Shaping an antibody against YceD

A cysteine lies among the hydrophobic side chains of this site on YceD, the large ribosomal RNA subunit accumulation protein from Chromatiales, with charged residues and exposed backbone nearby. The binder is an antibody Fv. All structures and binding effects here come from computation, not measurement.

Target sequence: MLEPKAFAARGLRVCVETPLREWARLAAVDEAGDVSAQRVRVDVRFQPDANGAPLLEGEIGFRLGCLCQRCLEPLALDLVARPKLFFGAGNELGPSAAAAGFEHCEPEPGVTLRQLLEDEALLSIPVFPVHERSEDCGTLADELAALEPADGGQKSSSPFAVLAELKRKN

Starting Fv: VH: EVQLVESGGGLVQPGGSLRLSCAASGFDIFISWMHWVRQAPGKGLEWVASIYLIKNIKYYADSVKGRFTISADTSKNTAYLQMNSLRAEDTAVYYCARSRLLMGLYFQYWGQGTLVTVSS VL: DIQMTQSPSSLSASVGDRVTITCRASQSISNHLAWYQQKPGKAPKLLIYSASSLQSGVPSRFSGSRSGTDFTLTISSLQPEDFATYYCQQYLGFPLTFGQGTKVEIK

Structure prediction before any mutation:
């Protein structure tokens, strides 16, 4: 059971590595199959703020097999989620905590810590993962580059138009 | 076993509204792309809308922008298409479809469809 | 928008024939192409994804290939259950678009 107030009072730190297969929703996203030995690394800590309201922050590291959405070749996607959650009343999240990136979290009753961390991990997945550099995309990268407008100014509603823009020099 | 079951189709007058539902089983729609694809009688397939539920990102065909809204309720594992300001050219069988996350925007799974008829 | 042009619109063939259907994209889409089969009164069924990858459970007589912006669906030896309408679909970008369909009829 997720008990943020009690966990923060104890200064609970969770620092574990578990097999990806134990993270049911996250494992269901992994399509490669040949990375079945993948592990999820968690290092998160609960602590109180100045008023005793519970905070959670840390890192969740994991690797997923997928297809590059630019070239459709296999891609090993290394991800790190960095949750910063405030479990106090929503009106008690102060400006400096909000500026530090803390977001209000009001988990449903019965939510476990694993479920909470899994949701944070899922939010870190890019909508259209691609190889970090276009030249890593093999033969398809040249064909996708040819889709960019010759004048360079026309924007498209295509999800891959954003990828083309990210590749352009400033 | 993955199943998609559409409902909510029927006869409606031009300018009217209708809400379609797509009840999913055998998978978690939260970790999916969900789509609506329609087929006018005797015609080909036309993509209508898509949603990426993790980040609530939505895309629409130009013919339906401003009139249709795709949404979902993950607690019911159900996707929806709210259709407003309906026109005769919206008459079609509406299919719900799923793409697996991170594999590409092709439709591995389809429902059987629900008929929407827009007529005076 | 990416237009997909399918040909032929229809064809007649006999059981055992080799059948080819072509789909041309209005611009490069690399391998972001799928093929579907649809029988009357039923939803489409995925056959091929990524231009040439066979969906699980689809008979090996179906194959897909690409040459530039031209894509081909081939049925190596037509069976009675293959009489249907076939659609290509690009998924490089939104809007997702389909070819107009090819009806395969018994001769």
């Amino acid at each position: 059971m997720l008990e943020p107030k009690a966990f923060a009072a104890r200064g609970l730190r969770v620092c574990v590595e578990t097999p990806l297969r134990e993270w049911a929703r996250l494992a269901a996203v992994d399509e490669a199959g040949d990375v079945s030995a993948q592990r999820v690394r968690v290092d998160v800590r609960f602590q109180p703020d100045a008023n005793g309201a519970p905070l959670l922050e840390g890192e969740i590291g994991f690797r997923l097999g997928c297809l590059c959405q630019r070239c459709l070749e296999p891609l090993a996607l290394d991800l790190v989620a960095r949750p910063k959650l405030f479990f106090g009343a929503g009106n008690e999240l102060g400006p400096s905590a909000a500026a530090a990136g803390f977001e209000h979290c009001e988990p449903e009753p019965g939510v476990t810590l694993r479920q909470l961390l899994e949701d944070e991990a899922l939010l870190s997945i890019p909508v259209f993962p691609v190889h970090e550099r276009s030249e890593d995309c093999g033969t398809l990268a040249d064909e996708l580059a040819a889709l960019e407008p010759a004048d360079g100014g026309q924007k498209s509603s295509s999800p891959f138009a954003v990828l083309a823009e990210l590749k352009r020099k400033n | 076993e993955v199943q998609l079951v559409e409902s909510g189709g029927g006869l409606v007058q031009p300018g009217g509204s209708l809400r379609l539902s797509c009840a999913a089983s055998g998978f978690d729609i939260f970790i999916s792309w969900m789509h609506w694809v329609r087929q006018a009688p005797g015609k080909g397939l036309e993509w209508v809308a898509s949603i990426y539920l993790i980040k609530n990102i939505k895309y629409y065909a130009d013919s339906v922008k401003g009139r249709f809204t795709i949404s979902a309720d993950t607690s019911k594992n159900t996707a929806y298409l709210q259709m407003n300001s309906l026109r005769a050219e919206d008459t079609a069988v509406y299919y719900c479809a799923r793409s697996r996350l991170l594999m590409g925007l092709y439709f591995q799974y389809w429902g059987q469809g629900t008929l929407v008829t827009v007529s005076s | 928008d990416i237009q997909m042009t399918q040909s032929p619109s229809s064809l007649s063939a006999s059981v055992g024939d080799r059948v080819t259907i072509t789909c041309r994209a209005s611009q490069s889409i690399s391998n972001h192409l799928a093929w579907y089969q649809q029988k009357p009164g039923k939803a489409p069924k995925l056959l091929i994804y990524s231009a040439s990858s066979l969906q699980s459970g689809v008979p090996s007589r179906f194959s897909g290939s690409r040459s530039g912006t031209d894509f081909t669906l081939t049925i190596s030896s037509l069976q009675p259950e293959d009489f249907a309408t076939y659609y290509c679909q690009q998924y490089l970008g939104f809007p997702l678009t389909f070819g107009q369909g090819t009806k395969v009829e018994i001769k």

Numbering runs sequentially along each chain. Residues marked heavy or light are the antibody's; all others are the target's. Each design is built on, and compared with, the parent sequence, meaning the best so far.

1. Problem: Describe the change in predicted affinity resulting from heavy p.Lys55Val. Solution: Predicted affinity holds steady, and the parent stays. This CDR-H2 lysine packs against target Val127, whereas valine only grazes Val127 and Leu123. Heavy Leu102 also loses contact with Gln69 and Ile125, so these interactions appear to have some slack.

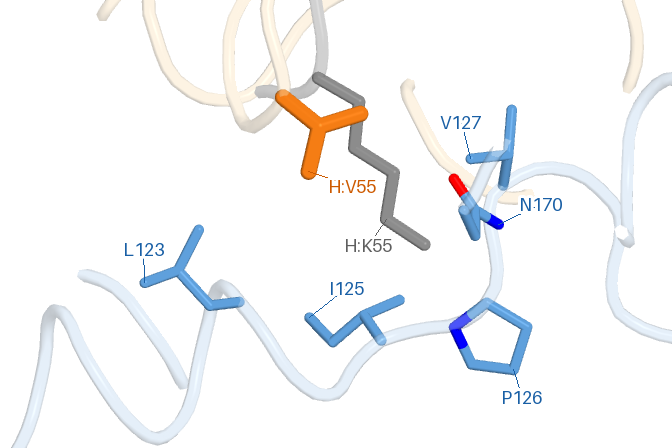
Heavy p.Lys55Val near Leu123 and Val127, with the old side chain gray, the new one orange and target residues blue. Throughout, dashed lines are the polar contacts of just the one model drawn; only those that persist from model to model count as bonds in the text.

2. Problem: How does heavy p.Ile31Gln change affinity for the target? Solution: It is predicted to change little, so the parent stays. In CDR-H1, isoleucine covers target Ala28, Val29 and Leu122. Glutamine keeps the last two, packs on Arg25 and hydrogen-bonds to its backbone. The pose shifts and heavy Phe30 leaves Arg25, so gains and losses may cancel.

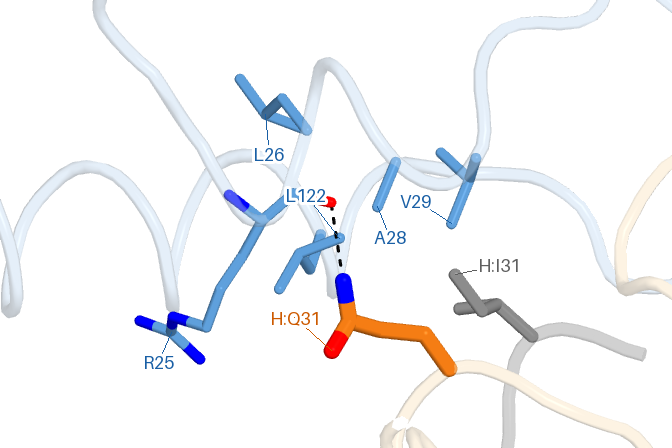
Heavy p.Ile31Gln beside target Arg25, Val29 and Leu122.

3. Problem: Comment on whether heavy p.Tyr52Pro with heavy p.Leu102Phe favours or disfavours binding. Solution: The pair strongly disfavours predicted binding and is dropped. Proline in CDR-H2 still meets target Val127. Phenylalanine in CDR-H3 keeps leucine's packing partners and adds Leu77, but loses the backbone-to-backbone hydrogen bond with Leu67. The bulkier ring may displace the loop, though proline could equally be responsible.

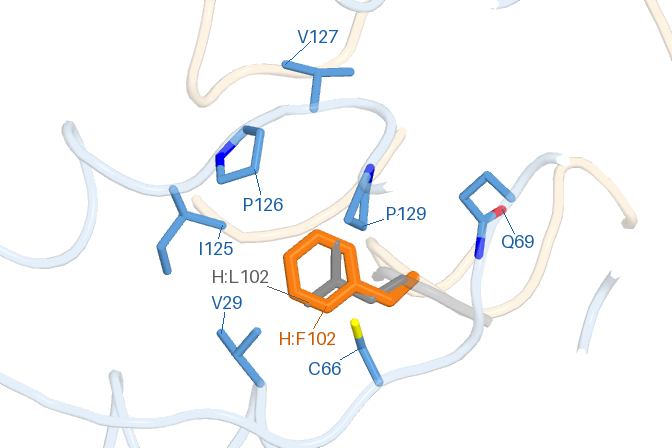
Heavy p.Leu102Phe among target Val29, Cys66, Ile125 and Pro129.

4. Problem: I need a binder at least as good as the parent sequence. Does heavy p.Tyr59Phe with light p.Leu92Val clear that bar? Solution: No, its predicted binding falls short, and it is dropped. Heavy position 59 goes from brushing target Phe128 to packing on Leu166. In CDR-L3, valine meets Pro159 where leucine has no stable partner. These added contacts do not explain the decline.

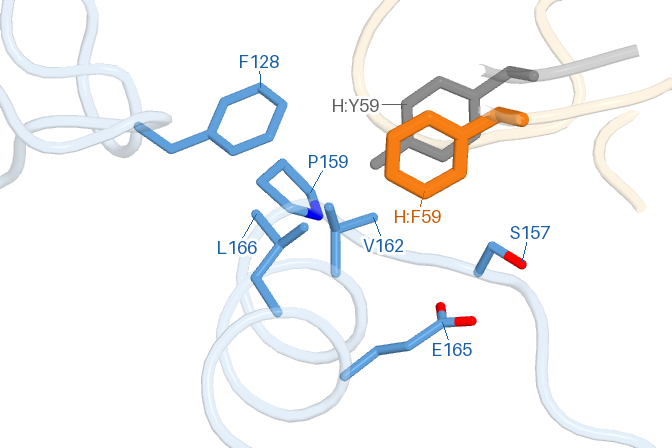
Heavy p.Tyr59Phe near target Phe128 and Leu166.

5. Problem: Describe the change in predicted affinity resulting from heavy p.Leu105Phe. Solution: Predicted affinity falls, so leucine stays. Either CDR-H3 side chain rests on target Phe128, but with phenylalanine present, heavy Trp33 loses its own contact there. The larger ring may crowd a surface that two residues otherwise share.

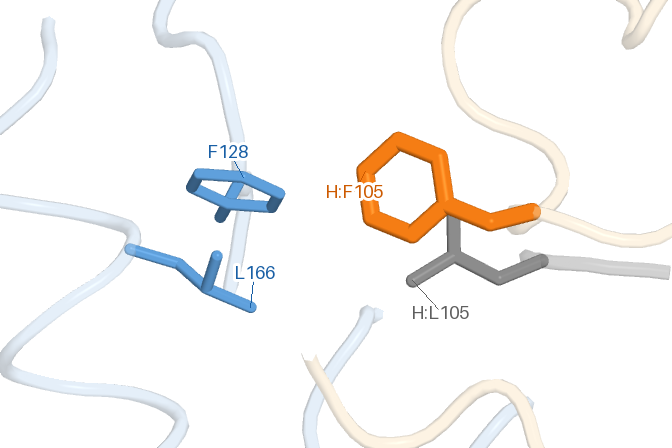
Heavy p.Leu105Phe beside target Phe128.

6. Problem: How does heavy p.Ile31Asp with light p.Asn31Phe change affinity? Solution: The pair is predicted to lower it and is discarded. Aspartate forms a salt bridge with target Arg25 but gives up Ala28 and Leu122. Phenylalanine in CDR-L1, like asparagine, only skims Leu72. The pose moves, and heavy Leu102 loses Gln69, Ile125 and Pro129. Lost hydrophobic packing may outweigh the new charge pair, but neither substitution is isolated.

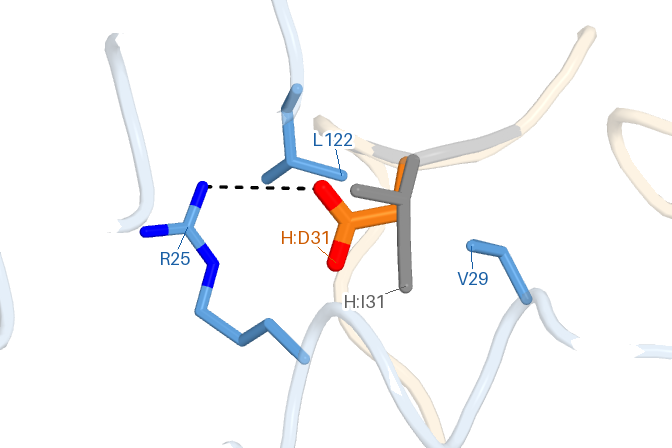
Heavy p.Ile31Asp near target Arg25, Val29 and Leu122, with the old binder superimposed on the new pose.

7. Problem: Comment on whether heavy p.Arg100Lys favours or disfavours binding. Solution: It favours predicted binding, and this design becomes the parent sequence. Arginine in CDR-H3 forms a salt bridge with target Glu31; lysine keeps the bridge and also packs against that glutamate. Its smaller charged head may fit more comfortably.

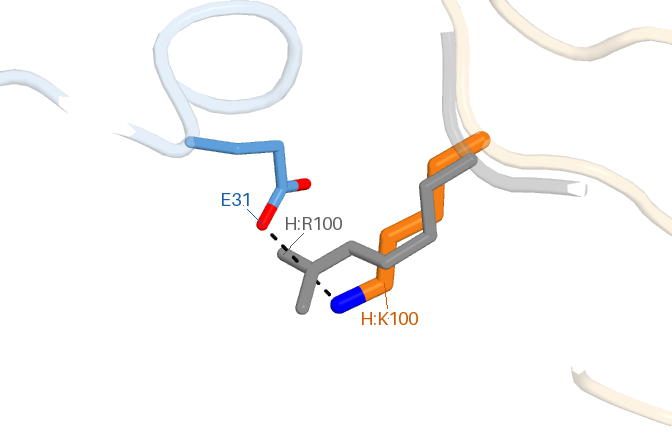
Heavy p.Arg100Lys facing target Glu31.

8. Problem: Does light p.Tyr91Phe at least match the parent sequence? Solution: Yes, it surpasses it in predicted binding and is carried forward. Tyrosine in CDR-L3 scarcely reaches target Leu72, while phenylalanine packs against it. Removing the polar hydroxyl plausibly lets the ring settle onto this nonpolar side chain.

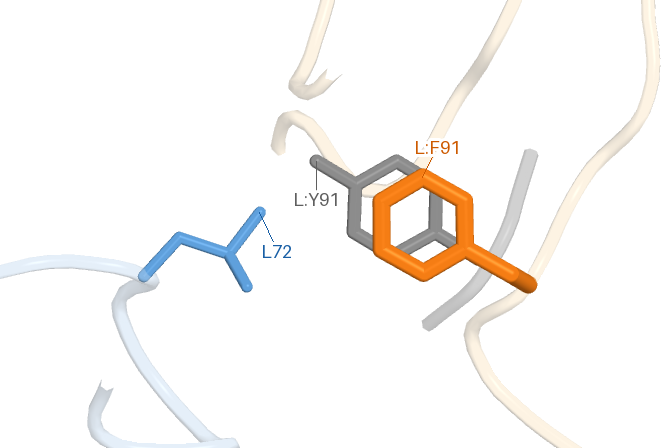
Light p.Tyr91Phe beside target Leu72.

9. Problem: Describe the change in predicted affinity resulting from light p.His32Asp. Solution: Predicted affinity falls sharply, so histidine stays. This CDR-L1 histidine packs on target Leu72 and hydrogen-bonds to the Gln69 backbone. Aspartate keeps only the packing, and new hydrogen bonds from heavy Gly104 to Gln69 and light Ser30 to Glu143 do not compensate. A likely reason is that histidine can donate to a backbone carbonyl, which charged aspartate cannot.

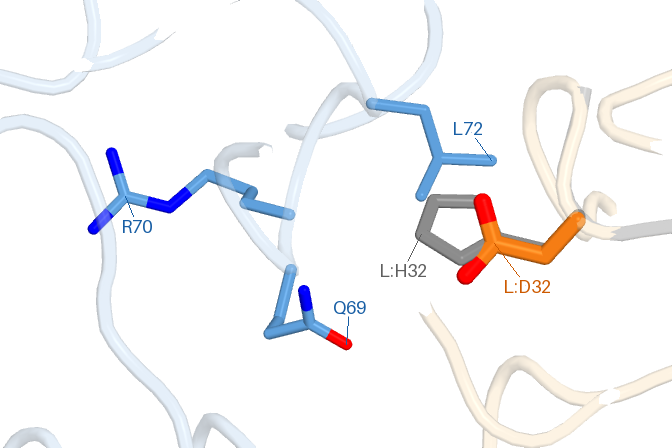
Light p.His32Asp near target Gln69 and Leu72, with the old binder superimposed on the new pose.

10. Problem: How does heavy p.Tyr52Ser with light p.Asn31Arg change affinity? Solution: The prediction is lower affinity, and the parent stays. Arginine turns a marginal contact into packing on target Leu72, hydrogen bonds to the Cys71 and Leu72 backbone, and a salt bridge with Glu73. Serine, however, largely gives up tyrosine's contact with Val127, and heavy Phe30, Lys55 and Leu101 also lose packing. The heavy-chain losses may dominate, though the substitutions cannot be separated.

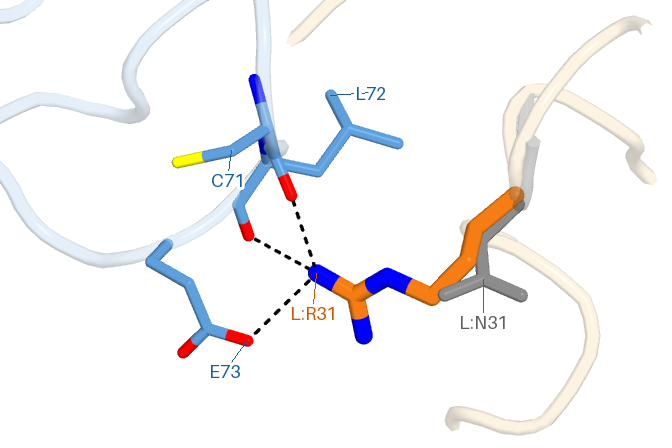
Light p.Asn31Arg beside target Cys71, Leu72 and Glu73, with the old binder superimposed on the new pose.

11. Problem: Comment on whether light p.Leu92Ile with light p.Phe94Ala favours or disfavours binding. Solution: In the prediction it does neither, and the pair is not kept. Isoleucine packs on target Pro159, as leucine does in this parent. Phenylalanine only brushes Phe128, while alanine meets Leu166, suggesting that this CDR-L3 ring contributes little.

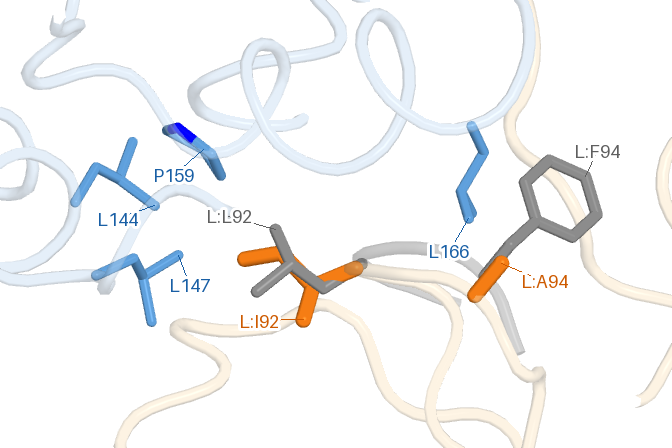
Light p.Leu92Ile and p.Phe94Ala near target Pro159 and Leu166, with the old binder superimposed on the new pose.

12. Problem: Does heavy p.Phe30Tyr with heavy p.Lys100Arg at least equal the parent sequence? Solution: Yes, it roughly matches it in predicted binding, without replacing it. Either CDR-H1 ring packs on target Arg25 and Leu122, and either basic residue pairs with Glu31. Since design 7 prefers lysine, tyrosine might be offsetting a cost of arginine, but the contacts cannot show that.

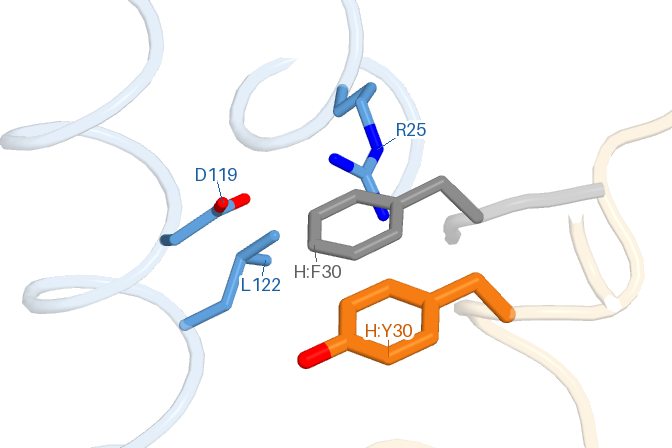
Heavy p.Phe30Tyr near target Arg25, Asp119 and Leu122.

13. Problem: Describe the change in predicted affinity resulting from light p.Ser28Gly. Solution: Predicted affinity is essentially level, and serine stays. In this parent, the CDR-L1 serine has no lasting target contact, and glycine merely skims Leu147. Trimming so peripheral a side chain probably leaves little to gain or lose.

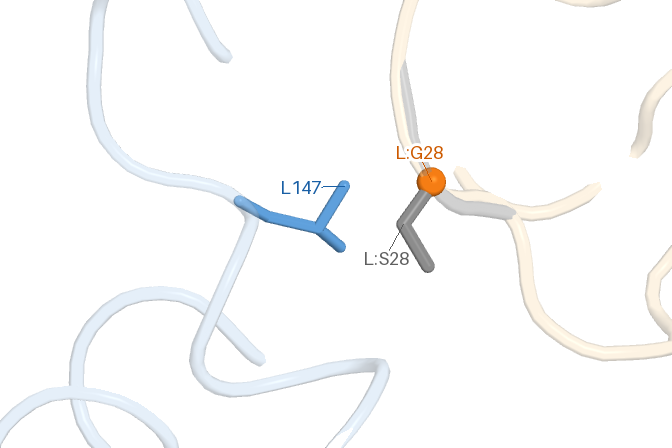
Light p.Ser28Gly near target Leu147, with the old binder superimposed on the new pose.

14. Problem: How does light p.His32Trp with light p.Leu92Tyr change affinity? Solution: The pair is expected to lower it greatly and is dropped. Tryptophan spreads over target Gln69, Arg70, Leu72 and Phe160 but lacks histidine's hydrogen bond, while position 92 trades Pro159 for Ser158. The pose shifts, parting heavy Lys55 from Leu123 and heavy Leu105 from Phe128. The missing bond echoes design 9, although the bulk of either ring could contribute.

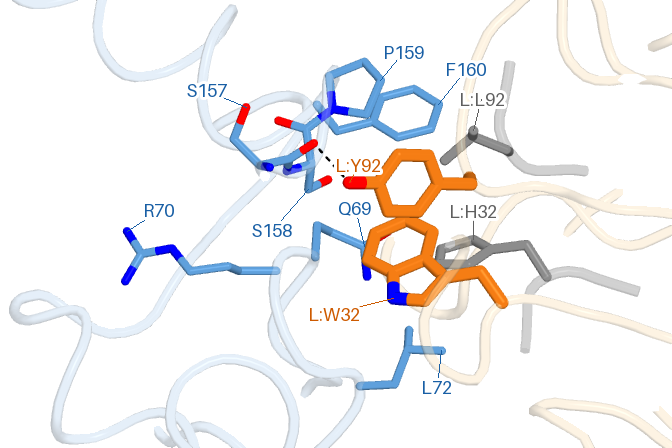
Light p.His32Trp and p.Leu92Tyr near target Gln69, Leu72, Ser158 and Pro159.

15. Problem: Comment on whether heavy p.Leu102Val with light p.Ser30Gly favours or disfavours binding. Solution: Predicted binding moves neither way, so the parent stays. Valine loses target Val29 and Ile125 but keeps Cys66, Pro129 and the Leu67 backbone bond, and adds a backbone bond to Gln69. Heavy Lys55 loses its bond to Ile125. Light position 30 makes only glancing contacts either way. Preserved backbone pairing may make the smaller side chain tolerable.

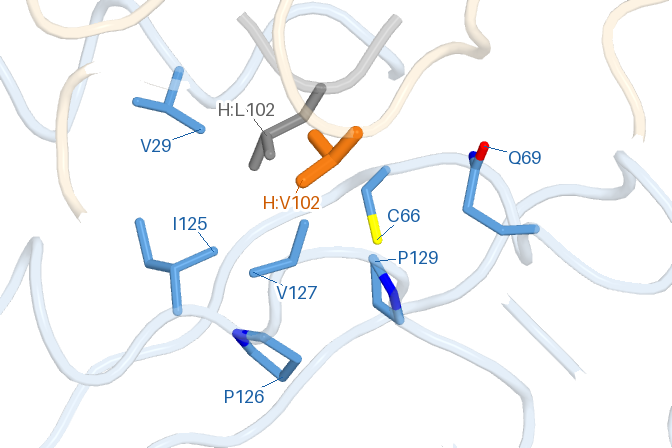
Heavy p.Leu102Val among target Cys66, Gln69 and Pro129.

16. Problem: Does heavy p.Phe30Tyr with heavy p.Ile31Val at least match the parent sequence? Solution: Yes, it exceeds it in predicted binding, and both substitutions are kept. Tyrosine preserves the packing on target Arg25 and Leu122. Valine keeps Val29 and Leu122 and exchanges Ala28 for Arg25. The pair may sit more snugly against these helical residues, but neither substitution is tested alone.

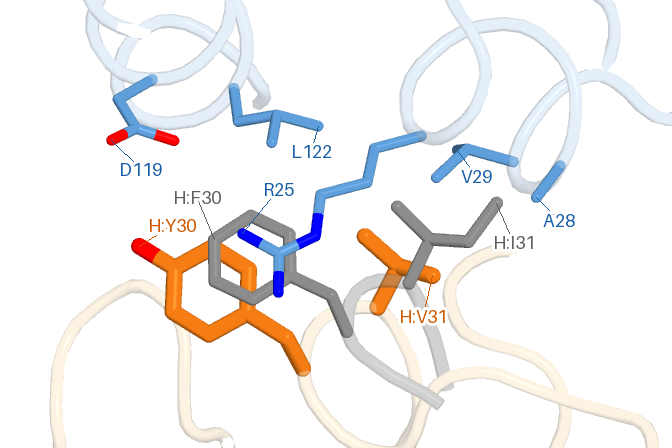
Heavy p.Phe30Tyr and p.Ile31Val near target Arg25, Val29 and Leu122.

Design 16 is the best overall, with a confidently modelled interface and far better predicted binding than the start. It carries heavy p.Phe30Tyr, p.Ile31Val and p.Arg100Lys, and light p.Tyr91Phe.

Final Fv: VH: EVQLVESGGGLVQPGGSLRLSCAASGFDIYVSWMHWVRQAPGKGLEWVASIYLIKNIKYYADSVKGRFTISADTSKNTAYLQMNSLRAEDTAVYYCARSKLLMGLYFQYWGQGTLVTVSS VL: DIQMTQSPSSLSASVGDRVTITCRASQSISNHLAWYQQKPGKAPKLLIYSASSLQSGVPSRFSGSRSGTDFTLTISSLQPEDFATYYCQQFLGFPLTFGQGTKVEIK

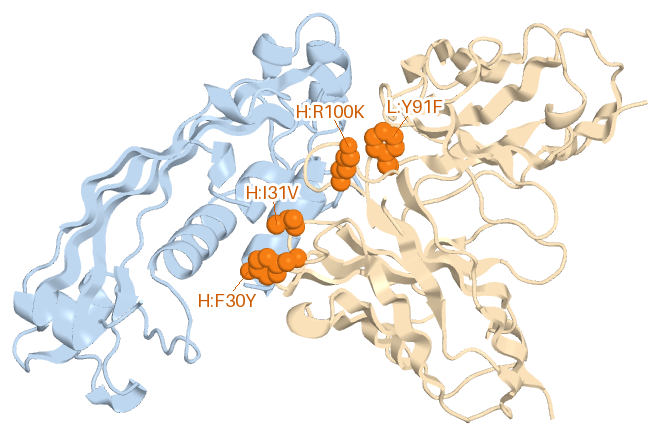
The final complex, with the target pale blue, the binder pale orange and side chains that differ from the start as orange spheres.

What does this target want? The predictions favour an aromatic residue at heavy 30 and a compact nonpolar one at heavy 31, covering target Arg25, Val29 and Leu122. They favour aliphatic residues at heavy 102, against Cys66 and Pro129 with its backbone paired to Leu67, and at heavy 105, sharing Phe128 with heavy Trp33. Target Leu72 suits phenylalanine at light 91, and the Gln69 backbone suits histidine at light 32. Lysine at heavy 100 serves Glu31, while heavy Asp28 and light Arg66, never varied, form salt bridges with Arg25 and Glu143.

The predictions argue against replacing light His32 with aspartate or enlarging heavy Leu105. Less certainly, since the evidence comes from paired substitutions, they discourage large rings at heavy 102 or light 32, removing the ring at heavy 52, and trading hydrophobic packing for a new salt bridge.